# Minibinder edits at the surface of SsgA

The target is sporulation protein SsgA from Lentzea aerocolonigenes.

Target sequence: MNNRTVQLSTTLRQVDRTGGVSEMSVEFGYDASDPFAIHAVFRSGTGTVHWEFSRDLLAAGLIGPSGEGDVRLRPCHDDEPHVLILLSPPSRTAEFSAPLGALADFLDRTSELVPVGDESRWIDFDTEIARLMEIID

Starting binder sequence: SFHDGLLNVFRYFIVRNGLGPARASAFVDAVVELLEDPSLTEDEVLERFEEEARYFGFSPDSYDEMKDVMRQIWRGLR

Computed backbone of the complex, before any changes:
Amino acid sequence: MNNRTVQLSTTLRQVDRTGGVSEMSVEFGYDASDPFAIHAVFRSGTGTVHWEFSRDLLAAGLIGPSGEGDVRLRPCHDDEPHVLILLSPPSRTAEFSAPLGALADFLDRTSELVPVGDESRWIDFDTEIARLMEIID
Amino acid sequence: SFHDGLLNVFRYFIVRNGLGPARASAFVDAVVELLEDPSLTEDEVLERFEEEARYFGFSPDSYDEMKDVMRQIWRGLR
């Protein structure tokens, strides 16, 4: 009960158009103080890449296609349930395959911290604007 | 930084609208340019801000809330 965060460390398969498949480590993180967002850290070689996307977008992506912007998801039920995650940085789109069950369990754990539908109680634009104004003072 | 502060202020909209880090940064750069232009009135700033939100792919459902936030920032700088 002291833990305000949820973590999932898992392996993704990176799918490319040349037929190559590689594995990549990813950590998904959720913090109750920022209940709208999932933080994802992708690790390859000596580099890391950080992405953030909404919890709602991830949850919807387990059920059907979700997202229209730089982050898009869809479920796939070929041999084993997985979720295709497409990230579109300016250079090129990257596609990853993540285990659906692991993501579902992760989302269930985030819901124990902050129930679905309670996220808006945590938006405090006045505080963020005040912090912005302190930077210029 | 001020740019990082703006990213934080608009983060809810950025995340909900699925903007990646590069596009989010470019959106904030455009916001900074509007805030730094001394020739624009409040109404002109908000009109241009909505055009930027449209260009960067934010949902029209977010425009009114985003403009309210922008108005508060603009007024706070005066």

All structures, and all judgments of whether an edit helps, harms or preserves binding, are computed rather than measured.

## Helix 4 and the N-terminal region

The first mutant, Q72F+L77Q, edits binder helix 4, where Q72 rests against target I129 and L77 against target M133 and I136. It is predicted to weaken binding. F72 still meets I129, but Q77 only grazes its partners, suggesting that a polar amide suits this hydrophobic patch poorly.

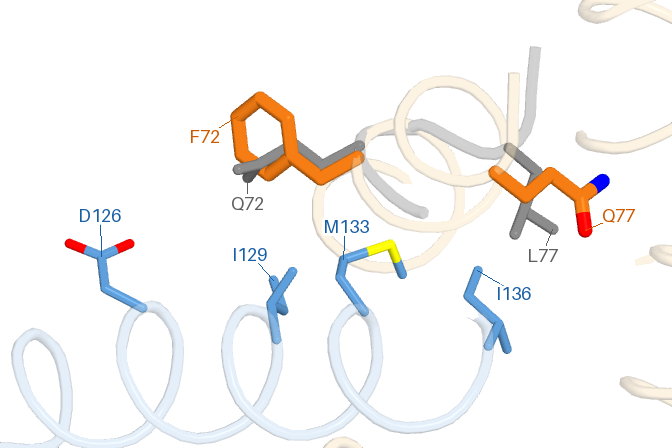
Q72F and L77Q near target I129, M133 and I136, with old side chains gray, new ones orange and target residues blue. Here and below, any dashes link polar atoms that lie close in one sampled model; only those that persist from model to model count as bonds in the text.

In S1N+G5W+G20H, S1 originally brushes target I135, G5 brushes L132 and I135, and the G20 backbone hydrogen-bonds to target D70. Predicted binding is reduced. W5 reaches target R131, L132 and I135, and H20 adds W51, P89 and P90. However, binder V9 leaves target I129 and L132, and binder G18 loses its backbone bond to D70. The added bulk may displace existing contacts.

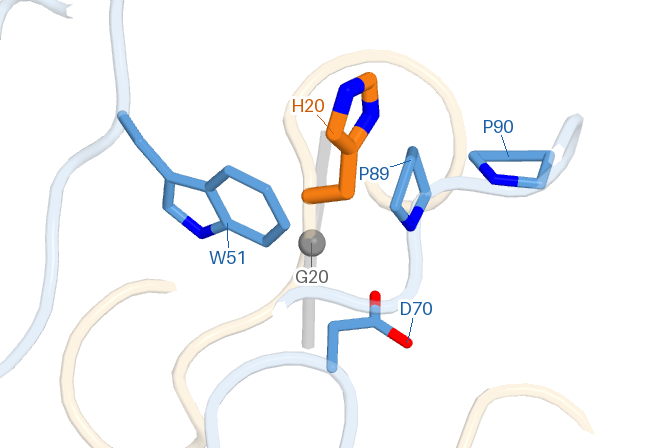
G20H beside target W51, D70, P89 and P90.

V9L+V15E+R16F changes helix 1, where V9 sits against target E128, I129 and L132, V15 against F53 and S54, and R16 at the edge of S54. Affinity is expected to fall sharply. No reliable bound arrangement emerges, so contacts cannot identify the responsible edit.

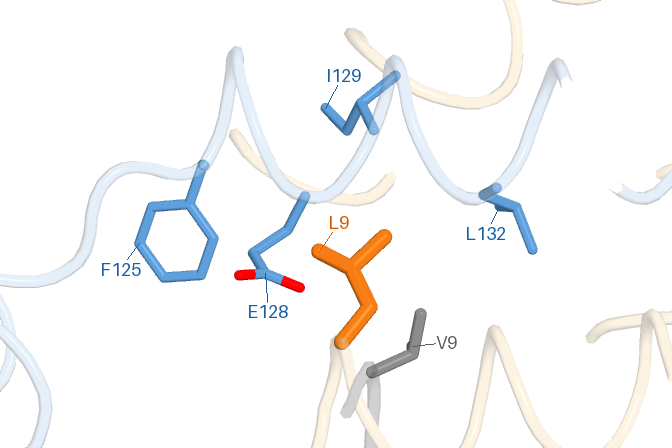
V9L beside target F125, E128, I129 and L132.

Q72K replaces the glutamine lying against target I129 and is predicted to strengthen binding. K72 keeps that contact and forms a salt bridge with target D126. Lysine probably fits because its hydrocarbon stem covers the isoleucine while its charged tip reaches the acid. This becomes the best design so far, and the next mutants build on it.

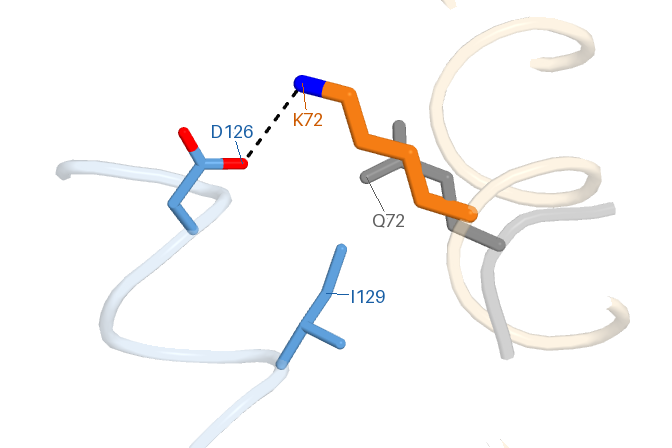
Q72K with target D126 and I129.

## Helix 1 and the following loop and helix

V15S+I73A shrinks two side chains: V15, now touching target A37, F53 and S54, and I73, touching target I129 and L132. The pair is predicted to be strongly deleterious. S15 meets E52 and F53 and makes a backbone bond to S54, but A73 hardly reaches the target, and binder R11 loses its salt bridge to E52. Lost hydrophobic coverage is a plausible cause.

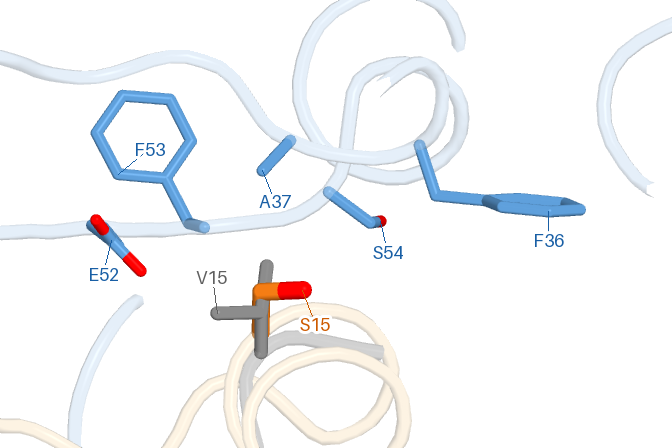
V15S among target F36, A37, E52, F53 and S54.

F13Y+G18S+G76E alters F13, which contacts target F125; G18, whose backbone bonds to target D70; and G76, which skims target M133. The mutant is expected to reduce affinity. Y13 and S18 preserve the old contacts, S18 adds target G69, and E76 settles against M133. These contacts do not explain the decline.

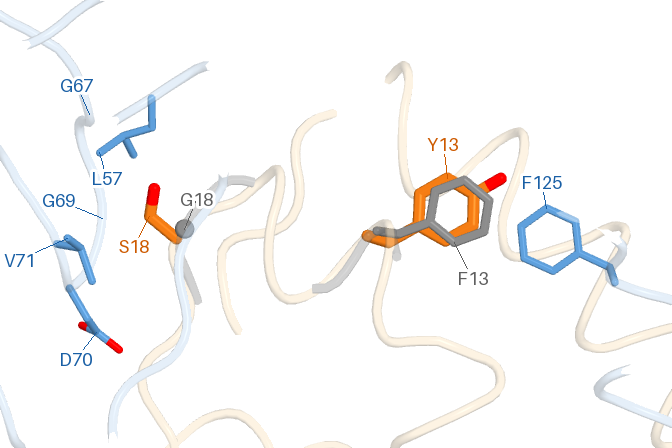
G18S and F13Y near target L57, G69, D70 and F125.

F13Y alone adds a hydroxyl to the ring facing target F125. Predicted binding is reduced. The F125 contact persists, so perhaps the hydroxyl is partly buried without a partner in this setting. This edit could account for the previous result.

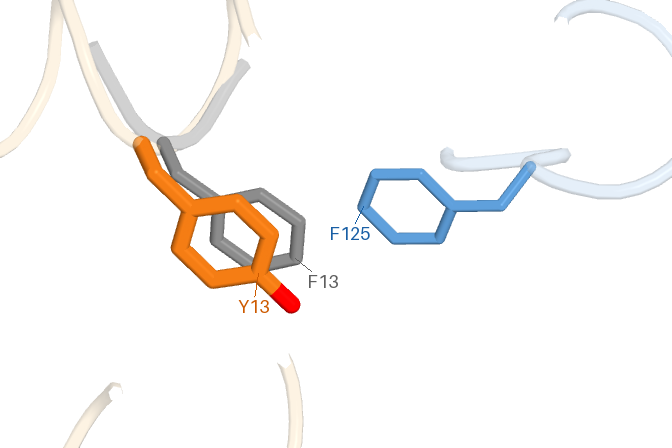
F13Y next to target F125.

V15M+G20E+I73V revisits V15 (against target A37, F53 and S54), G20 (bonded to D70) and I73 (against I129 and L132). It is predicted to be severely damaging. V73 retains its partners, but M15 merely grazes target F36, and E20 lies near the like-charged target E68. Binder G18, P21 and A22 also lose their contacts. Repulsion and a poor fit at position 15 may both contribute.

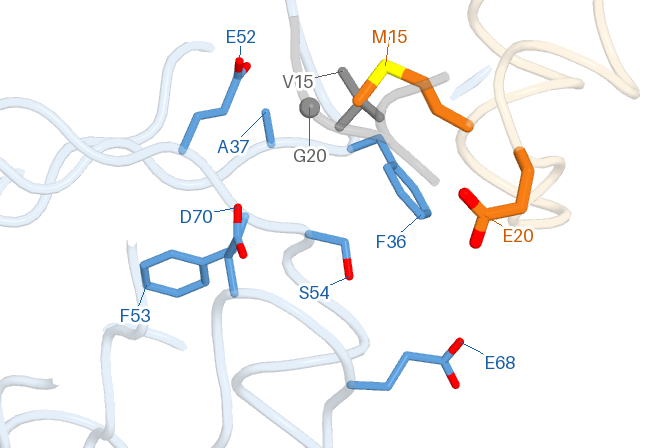
V15M and G20E near target F36, A37, F53, E68 and D70.

L6F+R16P replaces L6, seated on target L132, and R16, lightly touching target S54. Predicted binding drops steeply. F6 scarcely reaches L132, P16 remains marginal, and binder Y12 leaves target F36. The ring may fit worse than leucine, while proline, lacking a backbone NH, may distort the end of helix 1.

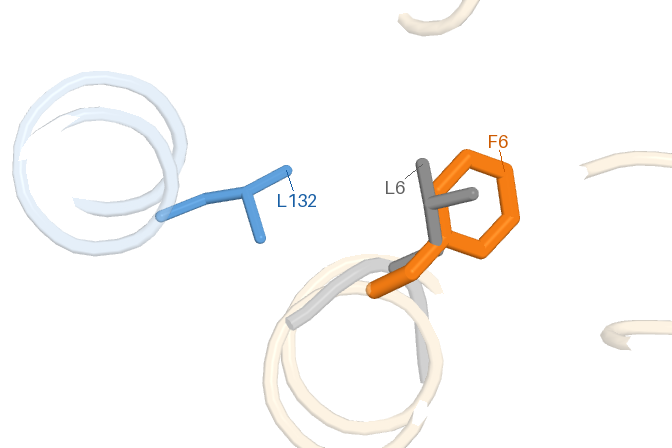
L6F beside target L132.

R23Q removes the helix 2 arginine that lies against target D70 and forms a salt bridge with it. This single edit is predicted to weaken binding greatly. The mutant has no dependable docked structure, but the result suggests that the charge pair helps anchor this version of the binder.

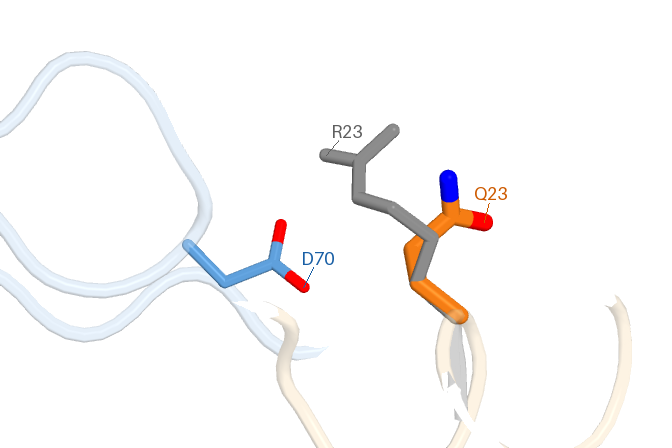
R23Q near target D70, with the mutant overlaid on the earlier design's pose.

L6F+F13K changes the residues contacting target L132 and F125, respectively. A large loss of affinity is expected. F6 again makes only a glancing contact, K13 finds no stable partner, and binder Y12 loses F125. Lysine probably cannot replace aromatic packing here, though L6F may share the cost.

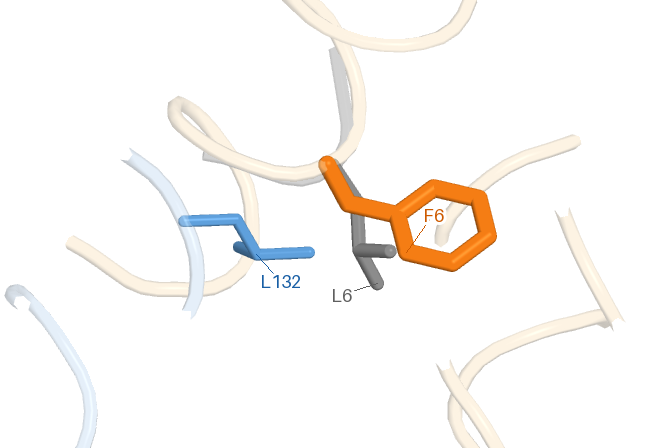
L6F with target L132.

## The F36 and F125 patch and peripheral positions

Y12P+G76E replaces Y12, which touches target F36 and F125, and G76, at the fringe of target M133. Predicted binding is improved, and both edits join the best design so far. P12 contacts F36, I123 and F125, and E76 leans on M133. Binder R16 gains F36 and binder E65 hydrogen-bonds to target S120, while the loop's backbone bonds to D70 disappear. Compact proline may let helix 1 settle differently, although neither edit is tested alone.

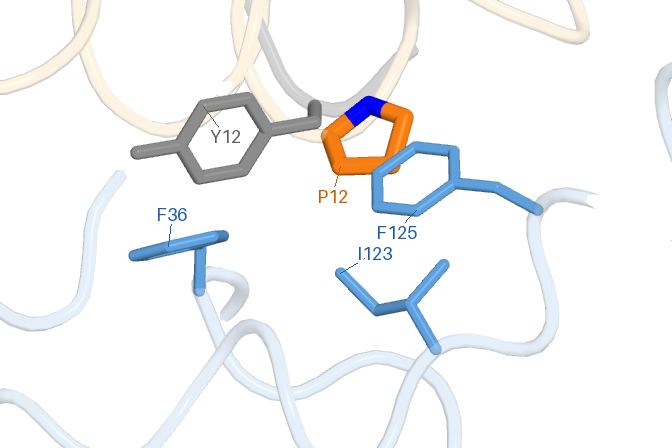
Y12P among target F36, I123 and F125.

F13Y+S59A combines the ring facing target F125 with a loop serine that has no steady partner. The pair is predicted to be beneficial and is carried forward. Y13 now touches target F36 as well as F125, while A59 stays off the interface. Tyrosine's earlier setback came with Y12 beside it, so P12 may have made room, but S59A could also be responsible.

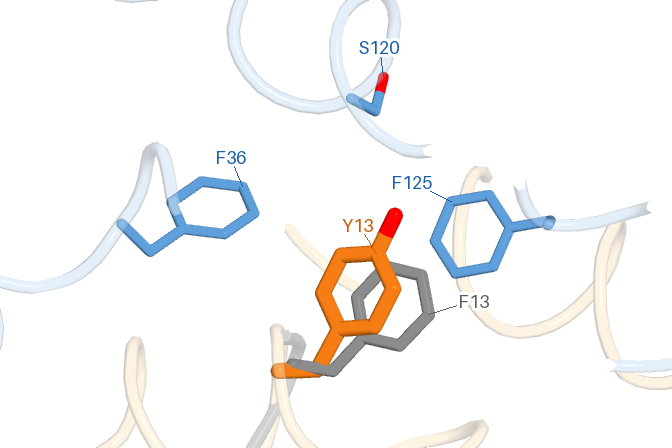
F13Y with target F36, S120 and F125.

T41S edits a loop residue with no lasting target contact. Predicted binding is essentially unchanged. S41 also stays clear of the target, which likely explains the neutral result, and the edit is not kept.

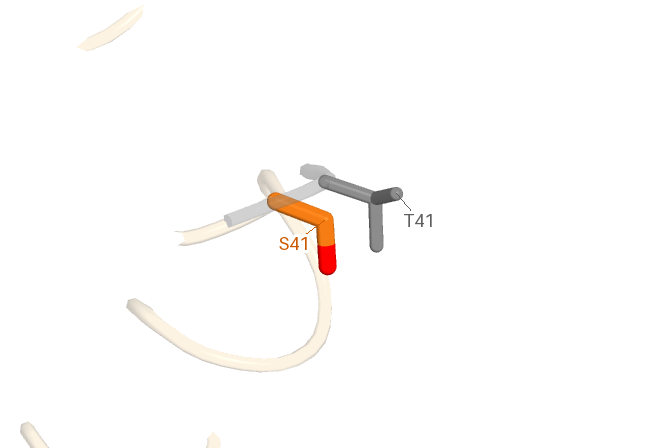
T41S, with no target residue close enough to draw.

H3R+P12F changes H3, which has no stable partner, and P12, nestled against target F36, I123 and F125. It is predicted to be highly deleterious. R3 remains unengaged and F12 keeps proline's partners, but binder Y13 and R16 lose F36, and R16 loses a salt bridge it had formed with target D56. A large ring at position 12 may push these neighbours away, though H3R is not excluded.

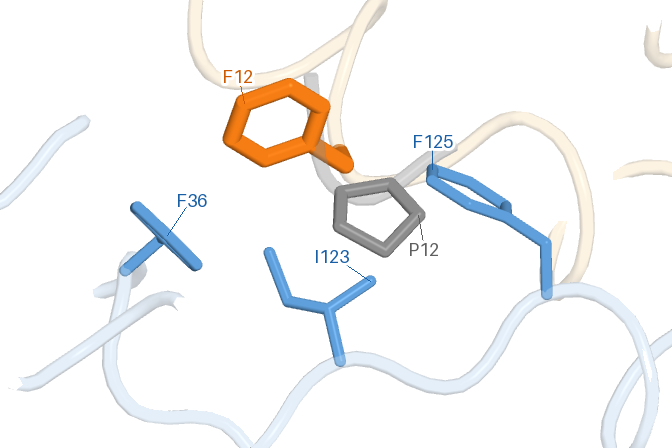
P12F against target F36, I123 and F125.

## Both ends of the interface

N8P+G18S+L77M replaces N8, which lacks a steady contact; G18, now just brushing target E68; and L77, now touching only target M133. The mutant is expected to enhance affinity and becomes the best design so far. P8 lightly touches target E128, S18 skims S54 and L57, and M77 spans M133 and I136. Flexible methionine may cover this patch better, but the gain belongs to the three edits together.

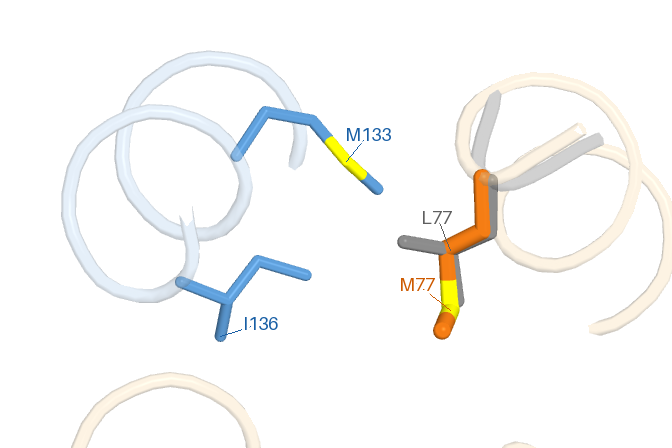
L77M beside target M133 and I136.

V15A+R16Y changes V15, against target A37 and E52, and R16, which contacts F36, bonds through its backbone to S54 and pairs with D56. Predicted binding is much reduced. A15 keeps A37 and gains a backbone bond to S54, but Y16 only grazes S54 and D56, and binder P12 and Y13 both lose F36. Removing the salt bridge and trimming the valine probably loosen this region.

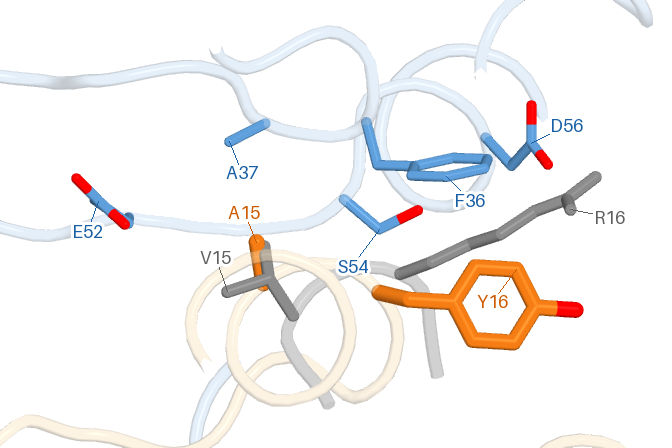
V15A and R16Y near target F36, A37, E52, S54 and D56.

V69M+E76W enlarges the helix 4 residues touching target F125 and M133, respectively. It is predicted to weaken binding substantially. M69 retains F125, and W76 covers M133 and I136, but binder M77 loses both of those partners. Tryptophan may simply crowd out its neighbour, although the effect of V69M is not separated.

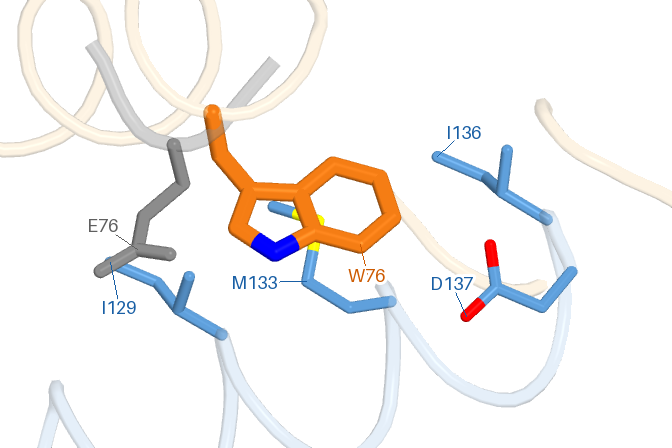
E76W near target I129, M133, I136 and D137.

## What the target favors

The best design overall carries N8P+Y12P+F13Y+G18S+S59A+Q72K+G76E+L77M. It has a confidently modelled interface and is predicted to bind far better than the starting design.

Final binder sequence: SFHDGLLPVFRPYIVRNSLGPARASAFVDAVVELLEDPSLTEDEVLERFEEEARYFGFAPDSYDEMKDVMRKIWREMR

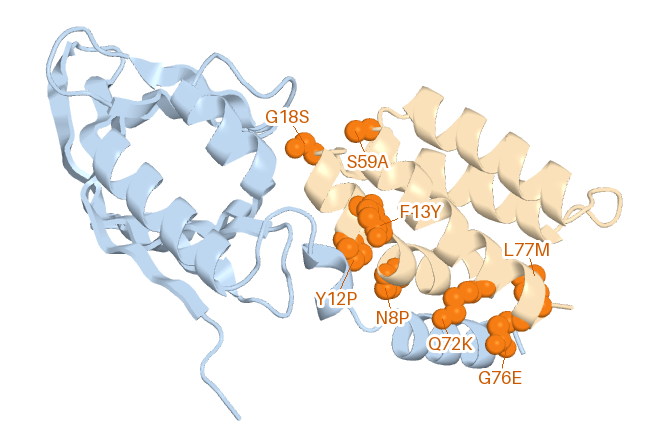
The final complex, with the target pale blue, the binder pale orange and side chains that differ from the start as orange spheres.

The predictions favor hydrophobic coverage of the target's helical surface from F125 to I136. Binder F2, L6, V9, V69, I73 and M77 supply it, with the stem of E76 likely helping at M133. Around target F36, they favor compact P12 beside aromatic Y13, with tyrosine faring well only in that company. At position 15, valine lies against target A37 and E52, and every mutant replacing it fares much worse, always with other edits present.

Positive side chains suit the surrounding acids: binder R11 pairs with target D34 and E52, R16 with D56, and K72 with D126, the only gain isolated to one edit. R23 is also worth retaining, since its removal is predicted to be very costly in an earlier design, although its bridge to target D70 is not among the final contacts.

The predictions argue against losing these charges, placing an acid near target E68, shrinking I73, or putting lysine at 13 or glutamine at 77. Large rings at 5, 6, 12 and 76 also appear in disfavored mutants, often as neighbouring contacts are lost, so a new contact seems useful only if the surrounding interface can accommodate it.